Mutations in a minibinder designed against a DUF6431 domain-containing protein

The target was a DUF6431 domain-containing protein from a Chloroflexota bacterium, or possibly one domain of it. Its site consisted of strands rich in aromatic residues, with adjoining loops and a stretch of helix. All structures and effects on binding were a model's predictions, and none was measured.

Target sequence: MAASFGSGHQRMVSVTEFHCLVQEYVARFTELIFPRPIVCPDCHAVDTLIGHGFYLRQPITPTQVYQVFVKRWYCKACHHTLSLLPSFLLRFRHYLLDVIQLVVVSRFEDGASWAQVSRRCAVEGLPSSRTIRRWCVSFAAHVPAWWAAVQQTLAHHDASSPALDPLGENSGPREAPRALLQAALHLLAWAKTQWTDLADYGWNDRLRFLWHWGASQGLGRLI

Starting binder sequence: MKKHISKEEARKVAEEIGSKYPKEVKDLVMDHAEDLAKYVLNDVLEKVLNFPIKHMVEERSSDPEMQKLMRKGLNEVVERLRELRK

The two are predicted to dock like this:
Amino acid sequence: MAASFGSGHQRMVSVTEFHCLVQEYVARFTELIFPRPIVCPDCHAVDTLIGHGFYLRQPITPTQVYQVFVKRWYCKACHHTLSLLPSFLLRFRHYLLDVIQLVVVSRFEDGASWAQVSRRCAVEGLPSSRTIRRWCVSFAAHVPAWWAAVQQTLAHHDASSPALDPLGENSGPREAPRALLQAALHLLAWAKTQWTDLADYGWNDRLRFLWHWGASQGLGRLI
Amino acid sequence: MKKHISKEEARKVAEEIGSKYPKEVKDLVMDHAEDLAKYVLNDVLEKVLNFPIKHMVEERSSDPEMQKLMRKGLNEVVERLRELRK
């Protein structure tokens, strides 16, 4: 699905399906063909797209950081840019969510210090301490909306769930994120009874589950 | 220690180098100045970089002699940006 944003020069995104992982894309990059789109997706002008090089994305996985070049085109008619985003980069929120999950679990469930989170979760010095803090702060900021949605779903389907216990107003700043991470396990257990696609999801897939489930519920950002 | 390269510095390098070349080459290096700087700042290896450069060149001209000049100009910009980082 293409999307555009930004001021001055609007950006469009077209998703290119690849049946391969990031490792295959990077290894075969010089063999890839990047077809010129005939019609601009935004202004619908014909034959106005010219090559605009590549921009660099550096997706982070639990094991390494990759360098991925994403093809761009420029429309001479509307002056917007178009990115041909490989589908695994949309699913790279999935790989990135795995890293973010390690970070937020370590911080909020295990009670780790910032230094301990870095030692446990960073690979080759990435993510940085600033990024780790940013992710934890952002996750915590989104908890109230996500907590309410999770509780509503669980109350409808599992009224006896321990995750339905209310959060107190005097709970410490780490308690609400911890509660959401724990409630996600209960919600996932219920969801696995409903959808066979989730059979392989487990303890380490909570943020990936919430991301997909939340999209189906119309929720906003998780991070 | 490695230095940061601002967008303005990248454009200045591209303009200085591009001014030594035909207009088509100058336009190309100016259009990609910021991308080249990002590649340098992220330590993209030269052999990996050759492929995006090949695409940039081939998208702008089918003339082999112009392509040669375009590759030379783009590579010159990359080399100057690497020196700025030192």

The 86-residue binder met the site through its second and third helices and the loop between them. Each trial introduced two mutations into the template, meaning the best design up to that point.

Trial 1 introduced F51Y and E59Q into helix 3. F51 had rested against target F29, T30 and F34, while E59 had touched target G51 and formed a salt bridge with target K71. With these mutations, predicted binding came out weaker than for the template, which was retained. The variant could not be placed reliably on the target. Tyrosine may have brought a hydroxyl into a largely nonpolar patch, and glutamine lacked the charge for a salt bridge, but either change could have been responsible.

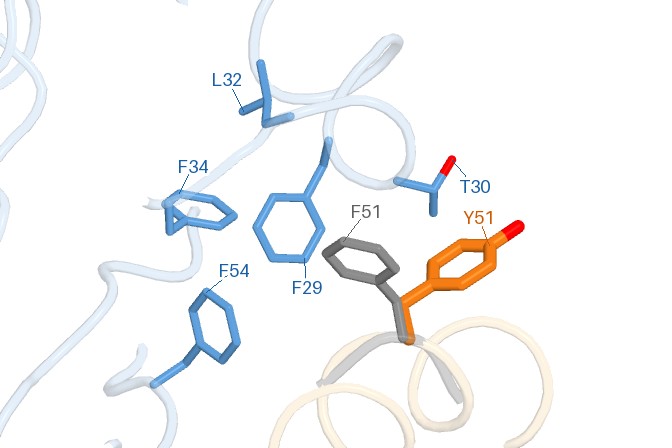
F51Y near target F29, T30 and F34, with the variant overlaid on the earlier pose (old side chain gray, new side chain orange, target residues blue). Only one of the repeated predictions is pictured each time, with dashes for its possible hydrogen bonds; the text counts only contacts that most of the models share.

Trial 2 combined K38F in helix 2 with D43R in the following loop. K38 had lain against target L56 and hydrogen-bonded to its backbone, whereas D43 had only grazed target Q67. Regarding the target, the variant was predicted to be a far worse binder than the template, and it was discarded. Its binding mode was again uncertain. Phenylalanine could not supply the lysine's hydrogen bond, although the charge reversal at position 43 may also have contributed.

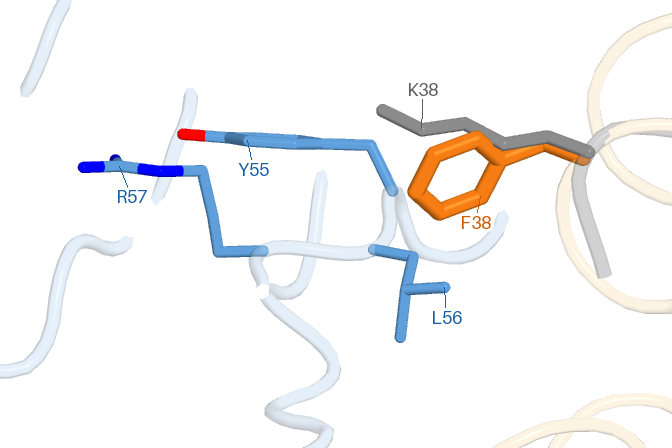
K38F near target Y55, L56 and R57, with the variant overlaid on the earlier pose.

Trial 3 made K47E and P52M in helix 3. K47 had lacked a consistent contact with the target, and P52 had sat against target F29 and F69. As far as binding the target went, the pair was computed to be beneficial, and the variant became the template. The binder shifted on the site, with E47 touching target T30 and M52 reaching target F54 as well as F29 and F69. Binder V48 gained a contact with target F29, and binder E59 gained one with target W73 and a backbone hydrogen bond to target R36. The longer, flexible methionine plausibly filled the space among the three rings better, and removing proline may have relaxed the helix, though neither mutation was tested alone.

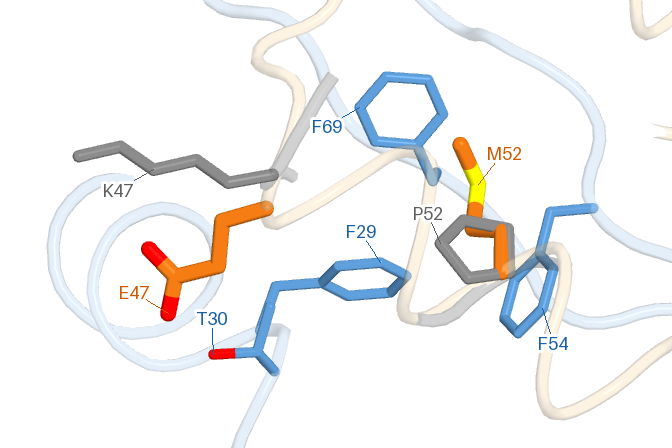
P52M and K47E with target F29, T30, F54 and F69, with the old binder overlaid on the new pose.

Trial 4 paired two loop mutations, K2R and V44T. K2 had brushed target D197, and V44 had packed against target F69. Relative to the template, the pair seemed to leave predicted complex formation essentially unaffected, and it was not adopted. R2 made no persistent contact, while T44 still met target F69. Threonine shares the branched shape of valine, which probably preserved the packing.

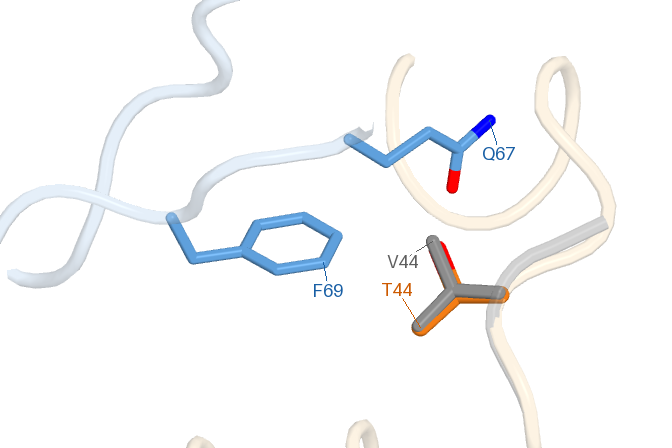
V44T beside target Q67 and F69.

Trial 5 placed Y39R and N42E in helix 2. Y39 had packed against target F69 and hydrogen-bonded to the backbone of target F54. N42 had touched target L56 and made a hydrogen bond to target Q58 and a backbone hydrogen bond to target Q67. With the mutations introduced, the modelled affinity fell, so the template stood. R39 and E42 still touched target F69 and L56, respectively, but all three hydrogen bonds disappeared, as did the contact of binder H32 with target H52. Charged side chains probably suited this uncharged surface less well than the ring and amide they replaced.

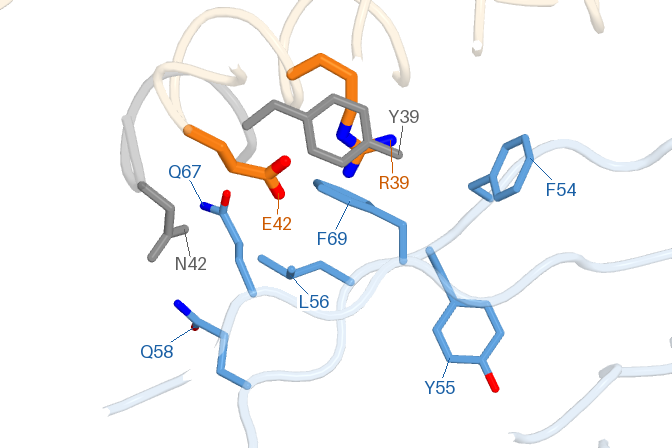
N42E and Y39R with target F54, L56, Q58, Q67 and F69.

Trial 6 tested K26L and Y39W, also in helix 2. K26 had made no regular contact with the target, while Y39 had engaged target F69 and the backbone of target F54. With these changes, predicted binding came out stronger than for the template, and both were carried forward. L26 stayed clear of the target. W39 gave up the hydrogen bond but packed against both target F54 and F69, suggesting that a broader ring was worth more here than the hydroxyl. Binder E59 also exchanged its contacts with target R36 and W73 for hydrogen bonds to the backbone of target H52 and G53. An indirect contribution from L26 remained possible.

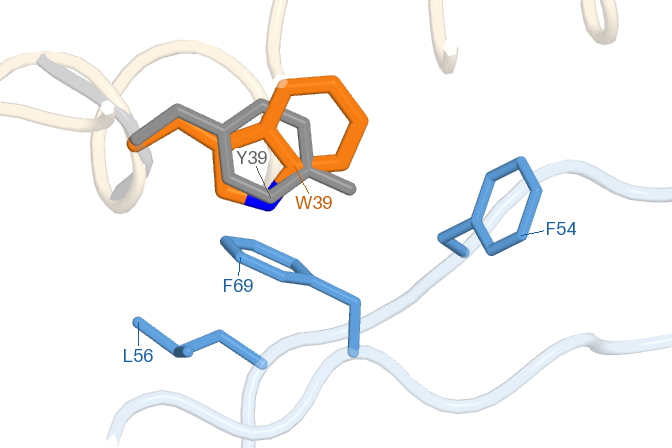
Y39W with target F54, L56 and F69, with the old binder overlaid on the new pose.

Trial 7 introduced F51D and M56L into helix 3. F51 had been seated against target F29, T30 and F34, and M56 had only skimmed target G53. Regarding the target, this variant was expected to be a far worse binder than the template, and it was dropped. No dependable pose was obtained. The likeliest cause was the exchange of a large hydrophobic ring for a short carboxylate, which is costly to bury beside phenylalanines, although M56L was not assessed separately.

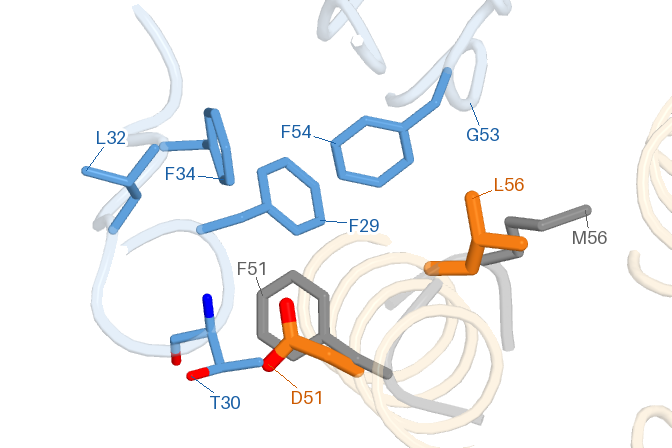
F51D and M56L with target F29, T30, F34, G53 and F54.

Trial 8 made E47I and M52I in helix 3. E47 had by then been in only marginal contact with target T30, and M52 had nestled among target F29, F54 and F69. As far as predicted binding went, the pair was about neutral, and the template was kept. I47 likewise grazed target T30, and I52 met the same three rings, but the pose moved and binder W39 lost its contact with target F54. Another hydrophobic side chain could apparently serve at position 52, at least alongside I47.

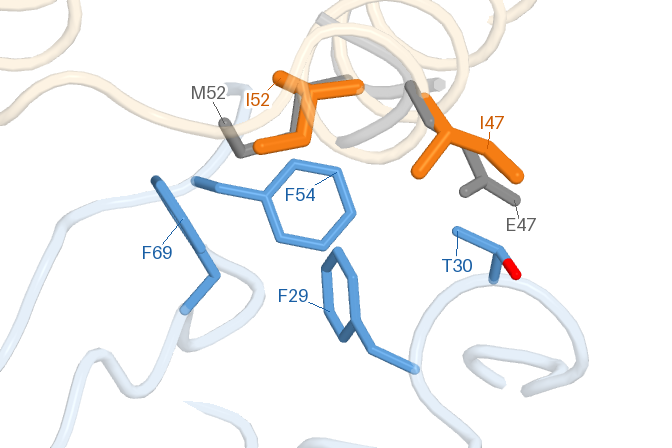
M52I and E47I with target F29, T30, F54 and F69.

Trial 9 combined H55V and E59D in helix 3. H55 had packed against target F54. E59 had touched target G51, hydrogen-bonded to the backbone of target H52 and G53, and paired with target K71. Relative to the template, the mutations seemed to favor complex formation in the model, and both were adopted. V55 contacted target F54 and K71. D59 kept the salt bridge and the G51 contact, and in place of its earlier hydrogen bonds it made a backbone hydrogen bond to target R36 and touched target W73. Binder M56 now packed against target G53 and F54, and binder R60 hydrogen-bonded to the backbone of target G51. The two shorter side chains may have let the helix settle closer to the strands.

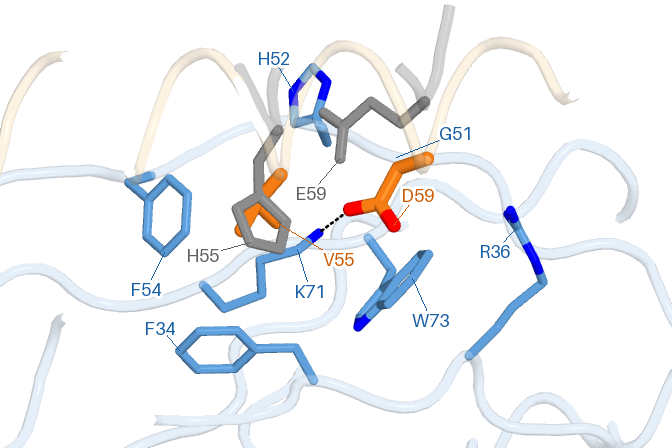
E59D and H55V with target F34, R36, G51, F54, K71 and W73.

Trial 10 tested V44S in the loop and K72Q in helix 4. V44 had leaned on target F69, whereas binder K72 had had no lasting contact with the target. With the pair introduced, the computed affinity fell, and neither mutation was kept. Neither new residue engaged the target consistently. Contacts were also lost between binder K38 and target L56, binder N42 and target Q67, and binder M56 and target G53. Serine lacks the methyl group that valine and threonine share, so it was probably too small to anchor the loop on target F69.

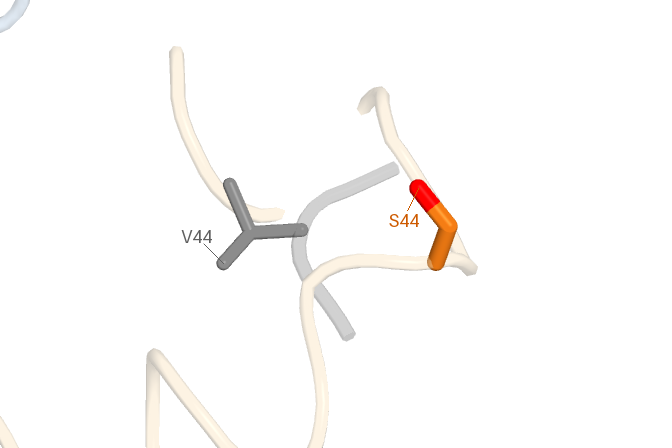
V44S, with the old binder overlaid on the new pose and no target residue near enough to be drawn.

Trial 11 paired H32N in helix 2 with I53F in helix 3. H32 had packed against target H52, and I53 had made no sustained contact with the target. With these mutations, predicted binding came out stronger than for the template, which the variant replaced. N32 only lightly touched target H52, G53 and F54, and binder F53 stayed off the target. These contacts did not explain the gain.

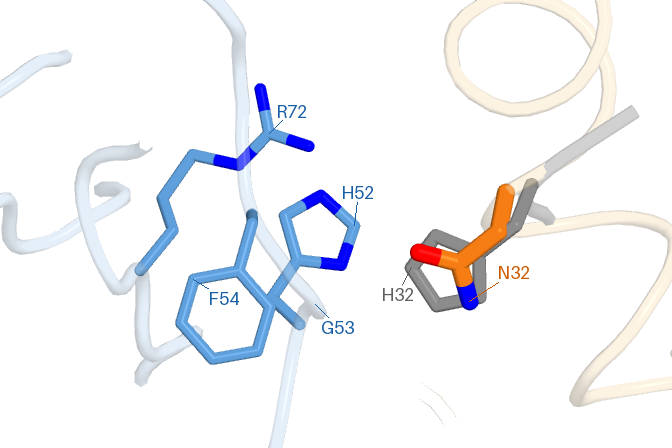
H32N with target H52, G53, F54 and R72.

Trial 12 placed K38F and W39E in helix 2. K38 had no longer been contacting the target consistently, while W39 had covered target F54 and F69. Regarding the target, the variant was predicted to be a worse binder than the template, and it was set aside. F38 packed against target L56, but E39 reached only target F69. As with arginine in trial 5, a charged residue was probably a poor substitute for a ring at position 39. However, K38F had also been present in trial 2 and may have shared in the loss.

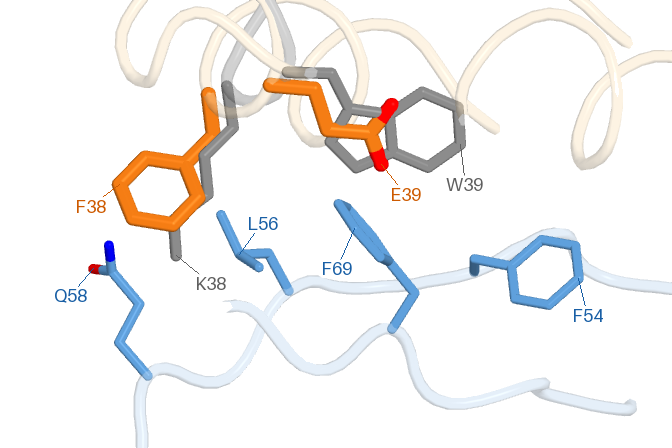
W39E and K38F with target F54, L56, Q58 and F69.

Trial 13 made N42D in helix 2 and M52I in helix 3. N42 had contacted target L56 and formed hydrogen bonds with target Q58 and Q67, and M52 had lain among target F29, F54 and F69. As far as binding the target went, the pair was computed to be strongly detrimental, and the template was unchanged. I52 kept all three contacts and binder W39 gained one with target L56, but D42 lost the hydrogen bond to target Q58. Since M52I had been tolerated in trial 8, albeit in another background, the new negative charge beside target L56 was the more likely cause.

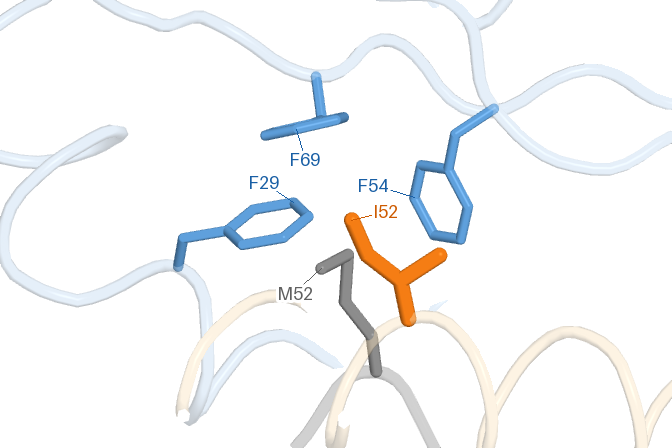
M52I among target F29, F54 and F69.

Trial 14 combined N32H, a reversion in helix 2, with M52I. N32 had grazed target H52, G53 and F54, and M52 had occupied the same cluster of phenylalanines. Relative to the template, the pair seemed to disfavor predicted complex formation, and it was not retained. H32 brushed only target H52 and G53, I52 preserved its three contacts, and binder R60 lost its hydrogen bond to target G51. The result was consistent with asparagine having helped in trial 11, though isoleucine might also have fitted this template less well than methionine.

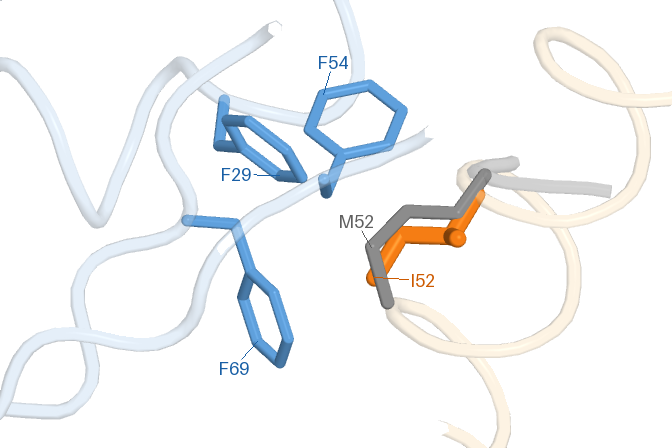
M52I and the neighboring target residues F29, F54 and F69.

Trial 15 introduced N42S in helix 2 and V48K in helix 3. N42 had engaged target L56, Q58 and Q67, and V48 had packed against target F29 and F69. With both introduced, the modelled affinity held roughly steady, and the template was kept. S42 retained only the backbone hydrogen bond to target Q67, K48 touched only target F29, and binder E47 packed against target T30. The hydrogen bond to target Q58 thus appeared dispensable, suggesting that the trouble with E42 and D42 lay more in their charge. The hydrocarbon stem of lysine may have partly stood in for valine.

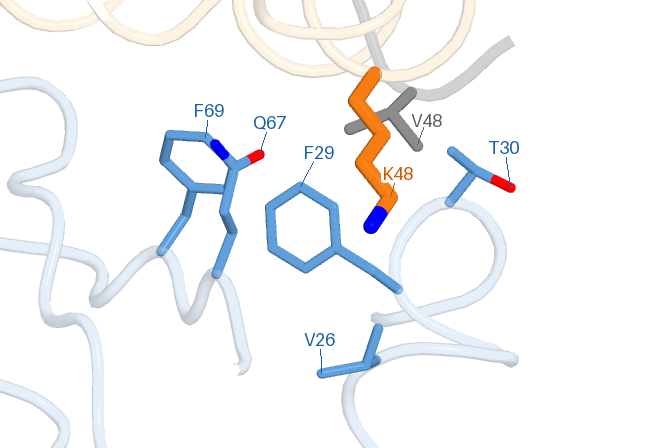
V48K with target V26, F29, T30, Q67 and F69.

The best design overall came from trial 11 and carried K26L, H32N, Y39W, K47E, P52M, I53F, H55V and E59D. It was predicted to bind far better than the starting design, and its interface was modelled with confidence.

Final binder sequence: MKKHISKEEARKVAEEIGSKYPKEVLDLVMDNAEDLAKWVLNDVLEEVLNFMFKVMVEDRSSDPEMQKLMRKGLNEVVERLRELRK

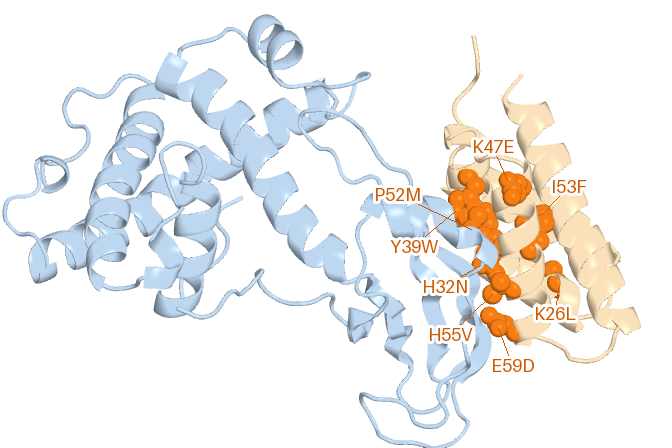
The final complex, with the target in pale blue, the binder in pale orange and the side chains that differ from the start as orange spheres.

The predictions favored a hydrophobic binder face over target F29, F34, F54 and F69, although the pairing of mutations left each individual preference an inference. This face called for a large aromatic residue at binder position 39, with tryptophan the best tried, phenylalanine at 51, and methionine, or possibly isoleucine, at 52. Valine or threonine suited position 44, and valine at 48 and 55 and methionine at 56 completed the packing, with some latitude at 48.

Around this core, the predictions favored a short acidic residue at binder position 59 facing target K71, a neutral polar residue at 42 near target Q58 and Q67, and, tentatively, asparagine at 32. Binder D35, paired with target R72, and binder R60, bonded to the backbone of target G51, supported the interface but were never varied. The changes to avoid, as judged by predicted binding, were a charge at binder position 39, an acid at 42, aspartate or tyrosine at 51, serine at 44 and, less certainly, phenylalanine at 38 or loss of the charge at 59.